A binder for this site has to accommodate charge and nonpolar surface side by side. The target, a DUF2283 domain-containing protein from a Verrucomicrobiota bacterium, presents strands and loops where aspartates and glutamates lie among aliphatic and aromatic side chains. The binder is a 118-residue nanobody.

Target sequence: MKITYDPEVDAAYIYLTEQRGEVTTVKANENVFLDYGAADELVGIEILDASQVLGFDRAHPRITIDKALAVCAA

Starting nanobody: QVQLVEYGGGSVQAGGYLRLSCVASGSVSSIFYTGWYRQAPGKERELVASILRTGRTVYADSVKGRFTISRDNAKNTVYLQMNSLKPEDTAVYYCAAKLLDNFDIYYWGQGTQVTVSS

Predicted complex (target, then binder):
Amino acid sequence: MKITYDPEVDAAYIYLTEQRGEVTTVKANENVFLDYGAADELVGIEILDASQVLGFDRAHPRITIDKALAVCAA
Amino acid sequence: QVQLVEYGGGSVQAGGYLRLSCVASGSVSSIFYTGWYRQAPGKERELVASILRTGRTVYADSVKGRFTISRDNAKNTVYLQMNSLKPEDTAVYYCAAKLLDNFDIYYWGQGTQVTVSS
Repeated sequence: MKITYDPEVDAAYIYLTEQRGEVTTVKANENVFLDYGAADELVGIEILDASQVLGFDRAHPRITIDKALAVCAA
Repeated sequence: QVQLVEYGGGSVQAGGYLRLSCVASGSVSSIFYTGWYRQAPGKERELVASILRTGRTVYADSVKGRFTISRDNAKNTVYLQMNSLKPEDTAVYYCAAKLLDNFDIYYWGQGTQVTVSS
């Protein structure tokens, strides 16, 4: 999983897979868009107004993974 | 993977208007956003306006209410309508795109000069 943030447009993208084929985009709400791959698997999530939606400082983006479940190393 | 070509730059008096066009070709379906940036002499390049693939727009505070970004998906073209131009808007204007599959890289056009005289 890769998370990118662009502070110039305040948008984040969460890559759930390494590969990027053609996708179908579904609007979940005004700030959240879901990308599905050819097998209907979720491959990405776009978040608009990301600092507001995710609750971080736009100048200091931060993500915490709390109580790390057993993390499977790739 | 994308090529960008700007059109519409020129000289205009203060209070005037210009419309810039950015025509994209290549891997246009991968574009995350297309934006207009400008660079005045001796200054850093700054974002002016952008339009995300979702249609959301972002504007620099200095241009809000005066500039409008829009997109024609059928023509793969992004427009910047610049109204109420000021001498401070004088700069080279660049079209730029960021792609989802190359998030660390901007693709740039060659730039177009906008000159606003008093």

All structures and binding outcomes here are computed, and none has been measured. Numbering is sequential along each chain, without an antibody scheme. Every mutation is in the binder and is made on the best design so far.

## Step 1: position 54

Log: T to V at position 54, against the starting design, is predicted to be better. In CDR2, threonine rests against target F33, while valine also reaches target E46 and L48. Trading a hydroxyl for a methyl probably suits this partly nonpolar patch. Binder F103 also picks up target Y5. V54 is carried forward.

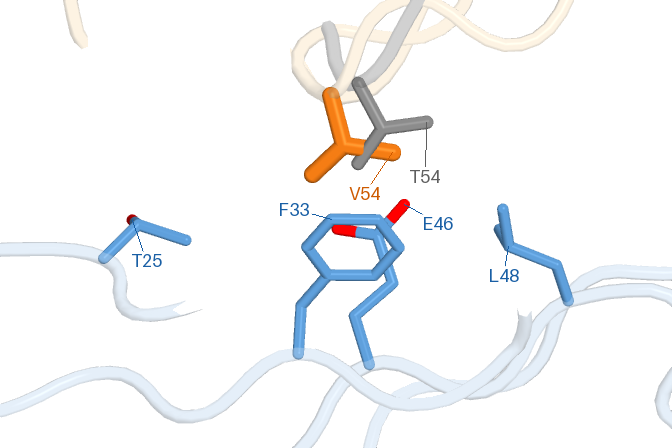
T to V at position 54 near target F33, E46 and L48, with the old side chain gray, the new one orange and target residues blue. Only one of the repeated predictions is pictured each time, with dashes for its possible hydrogen bonds; the text counts only contacts that most of the models share.

## Step 2: position 52

The variant with L to G at position 52 is predicted to bind far less avidly than the best design so far. The CDR2 leucine lies against target V9, and glycine makes no lasting contact. Binder V54 also loses target E46 and L48, and binder R56 its hydrogen bond to the target E30 backbone, suggesting that leucine supports the surrounding loop.

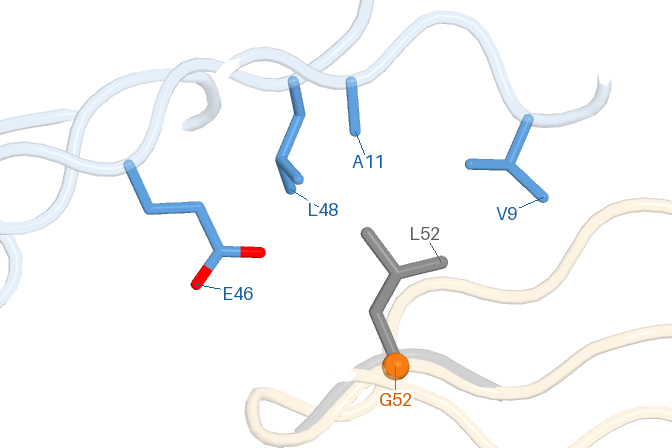
L to G at position 52, with target V9, A11, E46 and L48.

## Step 3: position 52

In predicted binding, L to I at position 52 is a large setback from the best design so far. The complex cannot be modelled reliably, so the fate of the target V9 contact is unknown. Isoleucine is similarly hydrophobic but branches nearer the backbone, so shape may matter here. L52 stays.

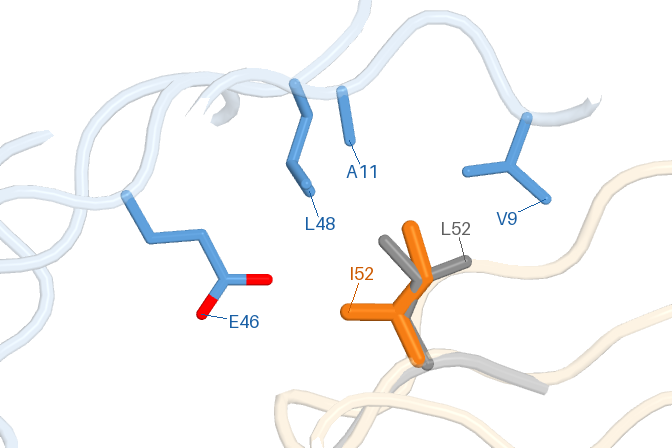
L to I at position 52, with target V9, A11, E46 and L48.

## Step 4: position 56

Effect on affinity, R to K at position 56: none expected. Lysine keeps this CDR2 residue's salt bridge to target D49 and its packing against target L48. The hydrogen bond to the target E30 backbone disappears and seems dispensable. With no gain, R56 stays.

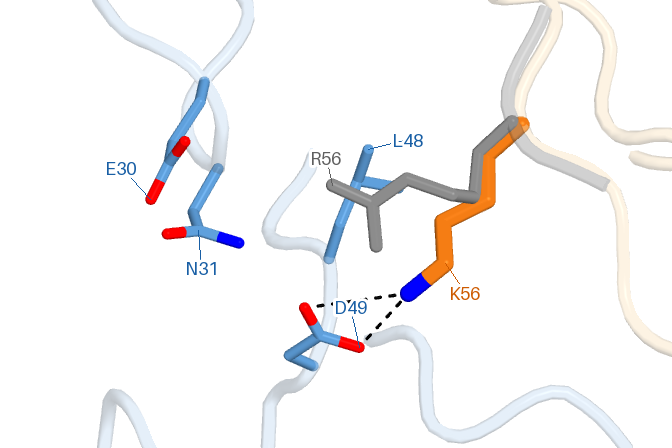
R to K at position 56, with target E30, L48 and D49.

## Step 5: position 103

Log: F to A at position 103 is predicted to be worse than the best design so far. The CDR3 ring covers target T4, Y5 and D6, whereas alanine reaches only T4. A lone methyl may bury too little of this strand, and the mutation is dropped.

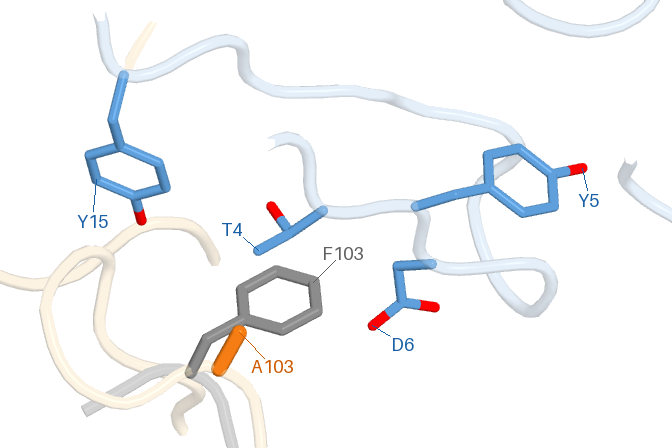
F to A at position 103, with target T4, Y5 and D6.

## Step 6: position 98

The variant with K to H at position 98 is expected to bind less avidly than the best design so far. The CDR3 lysine lies against target D6 and forms a salt bridge with it. Histidine, shorter and mostly neutral, only grazes that aspartate, and the lost ion pair probably explains the decline.

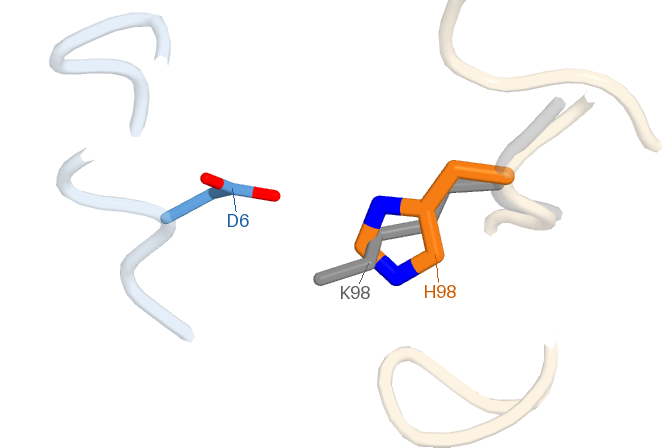
K to H at position 98, with target D6.

## Step 7: position 53

In predicted binding, R to K at position 53 falls behind the best design so far. Both side chains reach from CDR2 to hydrogen-bond with target T25 and form salt bridges with target D35 and E46. Lysine also packs against E46, while binder V54 loses that contact. These differences explain little, though arginine's broad guanidinium may span two carboxylates better. R53 stays.

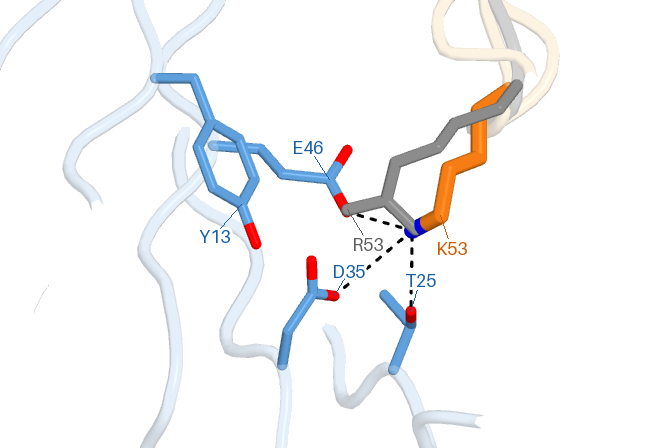
R to K at position 53, with target T25, D35 and E46.

## Step 8: position 50

Effect on affinity, S to G at position 50: none expected. The CDR2 serine only brushes target V9, and glycine has no persistent contact, so this side chain seems to contribute little. S50 stays.

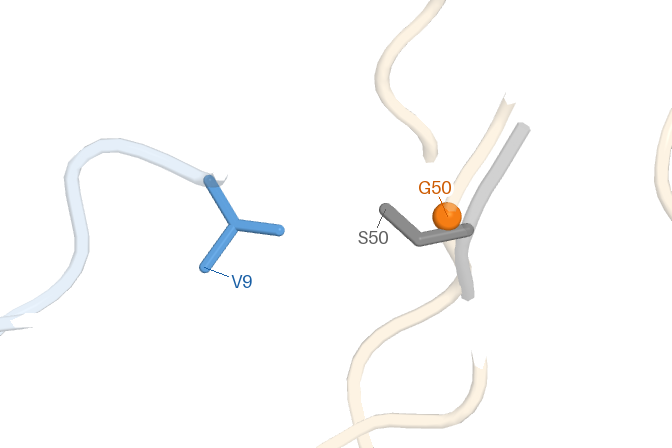
S to G at position 50, with target V9.

## Step 9: position 32

Log: F to D at position 32 is predicted to be worse than the best design so far. The CDR1 ring sits against target A11, Y13 and E46. Aspartate instead pairs with target R20, which also ends up near the like-charged binder R53. Binder V54 loses target E46, and binder F103 loses target Y5 and D6. The new salt bridge apparently cannot repay the lost packing.

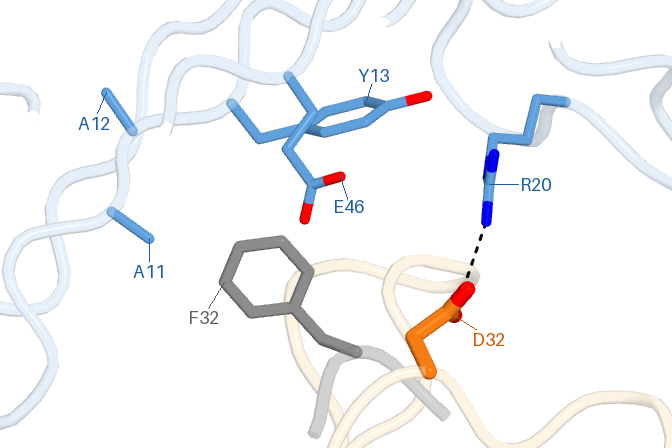
F to D at position 32, with target A11, Y13, R20 and E46.

## Step 10: position 103

The variant with F to M at position 103 is predicted to bind more avidly than the best design so far. Methionine keeps only target T4 of the ring's three partners, just as alanine does, so the contacts do not explain the gain. A long, flexible nonpolar chain may fit better than either a methyl or a rigid ring. M103 is carried forward.

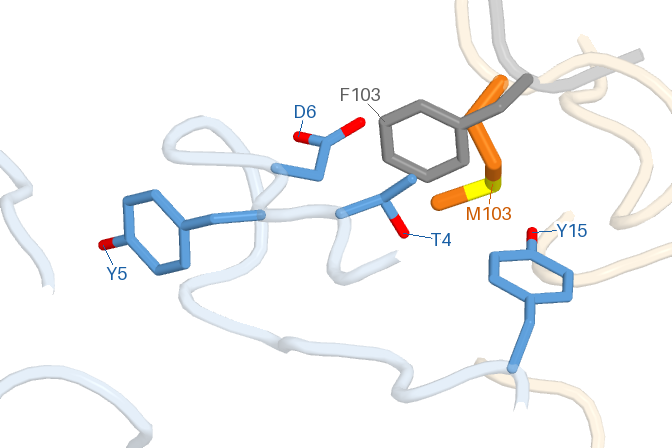
F to M at position 103, with target T4, Y5 and D6.

## Step 11: position 52

In predicted binding, L to Y at position 52 is a large step backward from the best design so far. No dependable binding geometry emerges. Tyrosine may be too bulky for leucine's place beside target V9. Together with glycine and isoleucine, it suggests a narrow tolerance for both size and shape.

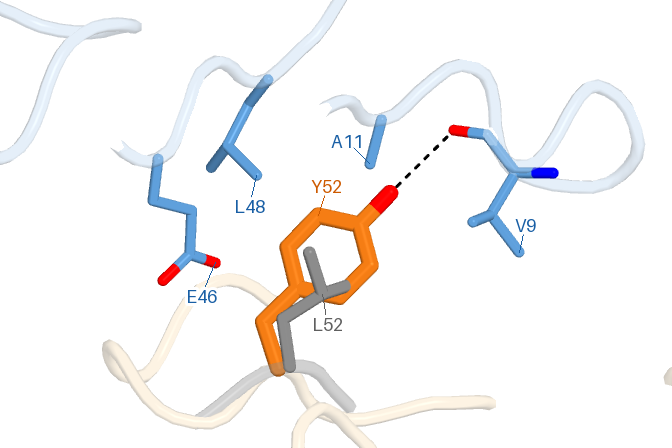
L to Y at position 52, with target V9, A11, E46 and L48.

## Step 12: position 53

Expected effect on affinity, R to Y at position 53: strongly detrimental. The modelled complex is too uncertain to assign contacts. A neutral ring cannot replace arginine's salt bridges to target D35 and E46, which may be why it fares worse than lysine.

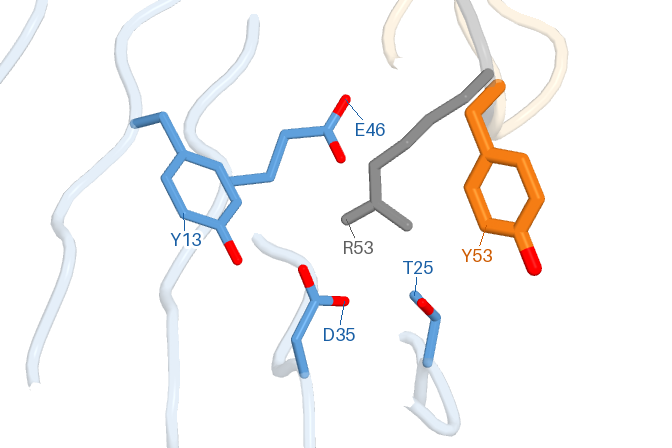
R to Y at position 53, with target T25, D35 and E46.

## Step 13: position 56

Log: R to T at position 56 is predicted to be worse than the best design so far. Threonine still meets target L48 but loses both the target D49 salt bridge and the E30 backbone bond. A hydrogen bond appears elsewhere, from binder framework Y37 to target E8. Since lysine loses the E30 bond without penalty, the charge probably matters most. R56 stays.

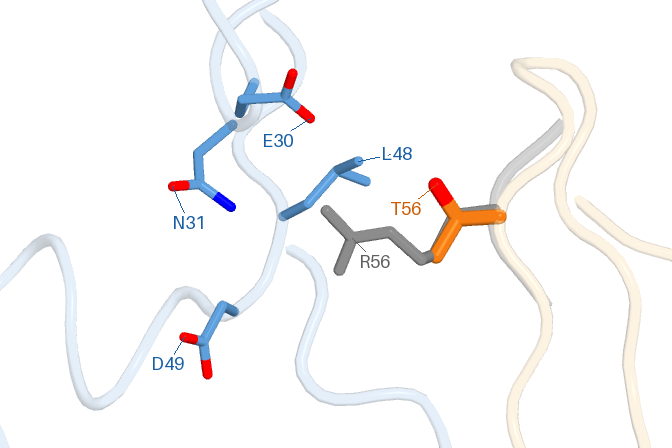
R to T at position 56, with target E30, L48 and D49.

## Step 14: position 32

The variant with F to W at position 32 is expected to bind about as well as the best design so far. Tryptophan keeps target A11 and Y13, spreads onto T4, D6 and A12, and hydrogen-bonds to E46. Binder Y37 also bonds to target E8. A larger aromatic seems tolerated, but its wider reach brings no predicted benefit, so F32 stays.

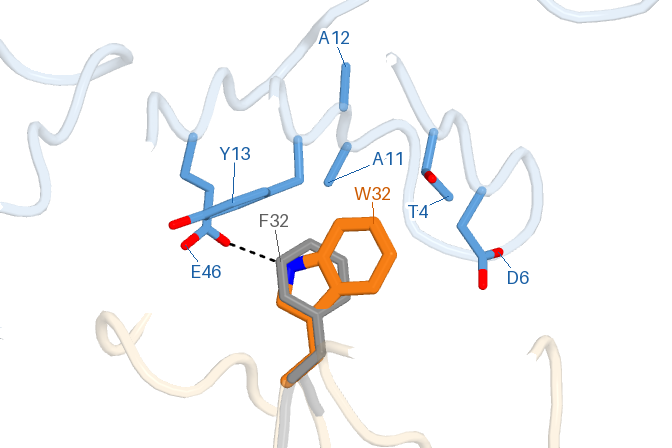
F to W at position 32, with target T4, D6, A11, A12, Y13 and E46.

## Step 15: position 33

In predicted binding, Y to R at position 33 improves on the best design so far. The CDR1 tyrosine hydrogen-bonds to target D6 and lies against D6 and V9. Arginine keeps V9 and forms salt bridges with both target D6 and E8, probably a better match for this acidic stretch. Binder Y37 and Y106 gain hydrogen bonds to E8, while binder F32 loses target A11 and Y13. R33 is carried forward.

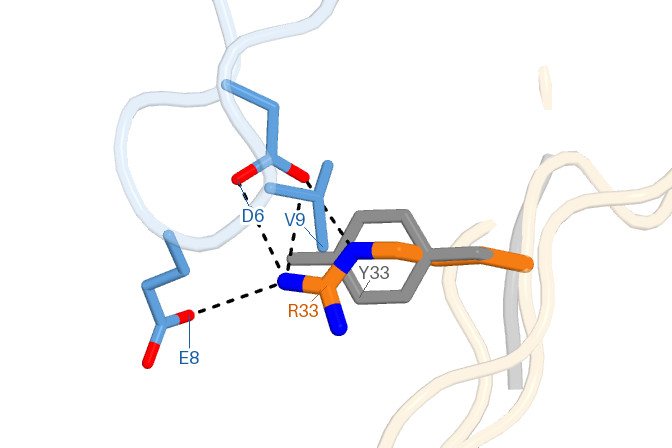
Y to R at position 33, with target D6, E8 and V9.

## Step 16: position 33

Expected effect on affinity, R to N at position 33: detrimental. Asparagine gives up both salt bridges and makes only glancing contact with target D6 and V9. It seems to lack the reach and charge that this spot favors, so R33 stays.

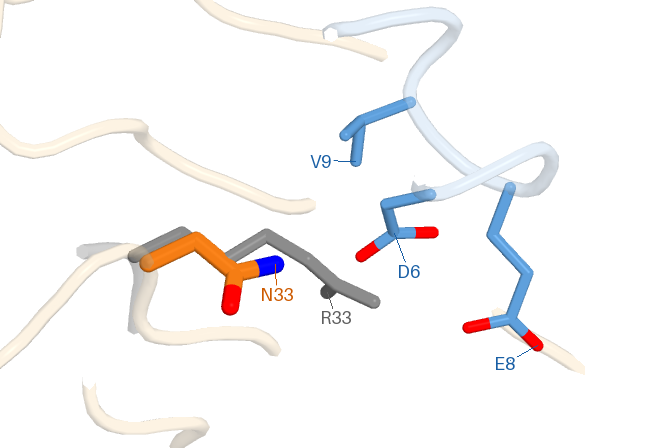
R to N at position 33, with target D6, E8 and V9.

## Step 17: position 32

Log: F to R at position 32 is predicted to be far worse than the best design so far. The ring now rests on target D6 and E46. Arginine instead meets target Y13 and forms a salt bridge with E46, which binder V54 stops touching. Both charged replacements do poorly while tryptophan holds level, suggesting a need for aromatic bulk. F32 stays.

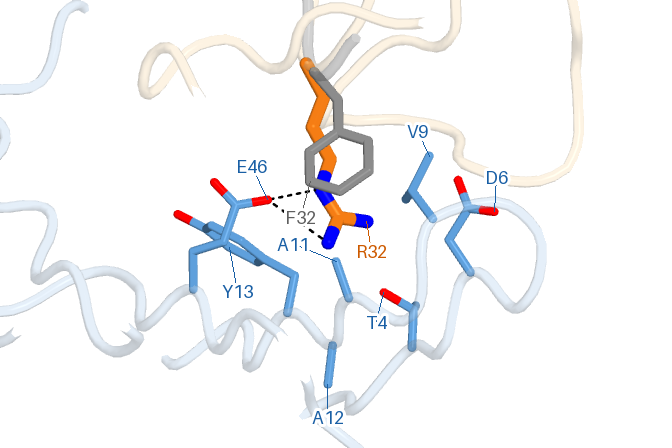
F to R at position 32, with target D6, Y13 and E46.

## Step 18: position 98

The variant with K to E at position 98 is predicted to bind far less avidly than the best design so far. A carboxylate now sits close to target D6 in place of the salt bridge. Repulsion plausibly makes this costlier than histidine's loss of attraction. K98 stays.

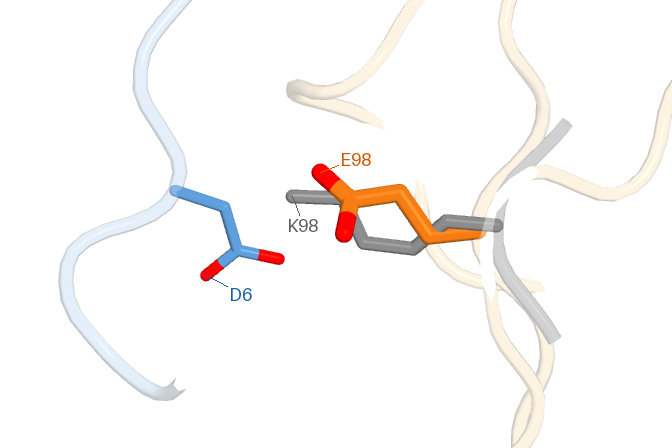
K to E at position 98, with target D6.

## What this target wants

The best design overall carries three mutations: Y to R at position 33, T to V at position 54 and F to M at position 103. It has a confidently modelled interface and is predicted to bind far better than the starting nanobody.

Final sequence: QVQLVEYGGGSVQAGGYLRLSCVASGSVSSIFRTGWYRQAPGKERELVASILRVGRTVYADSVKGRFTISRDNAKNTVYLQMNSLKPEDTAVYYCAAKLLDNMDIYYWGQGTQVTVSS

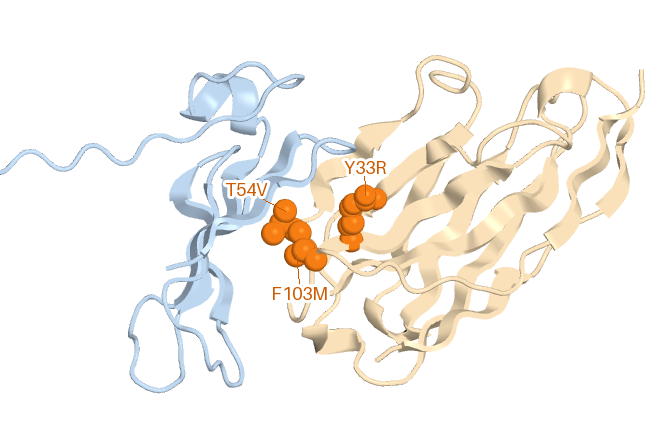
The whole final complex, with the target pale blue, the binder pale orange and the side chains that differ from the start as orange spheres.

The predictions favor long, positive binder side chains facing the target's acids: R33 at D6 and E8, K98 at D6, R53 at D35 and E46, and arginine or lysine at position 56 for D49.

Among these charges, they favor well-fitted nonpolar binder residues: L52 at target V9, V54 at target F33, E46 and L48, M103 at target T4, and an aromatic at position 32. Binder Y37, L47 and Y106 meet target E8, V58 meets target V9, and L100 meets target Y13 and Y15, though none of these is varied here.

The predictions argue against removing or reversing the positive charges, shortening R53 to lysine, reshaping L52, trimming position 103 to alanine, or putting either charge at position 32. An added salt bridge or a wider footprint does not by itself improve predicted binding.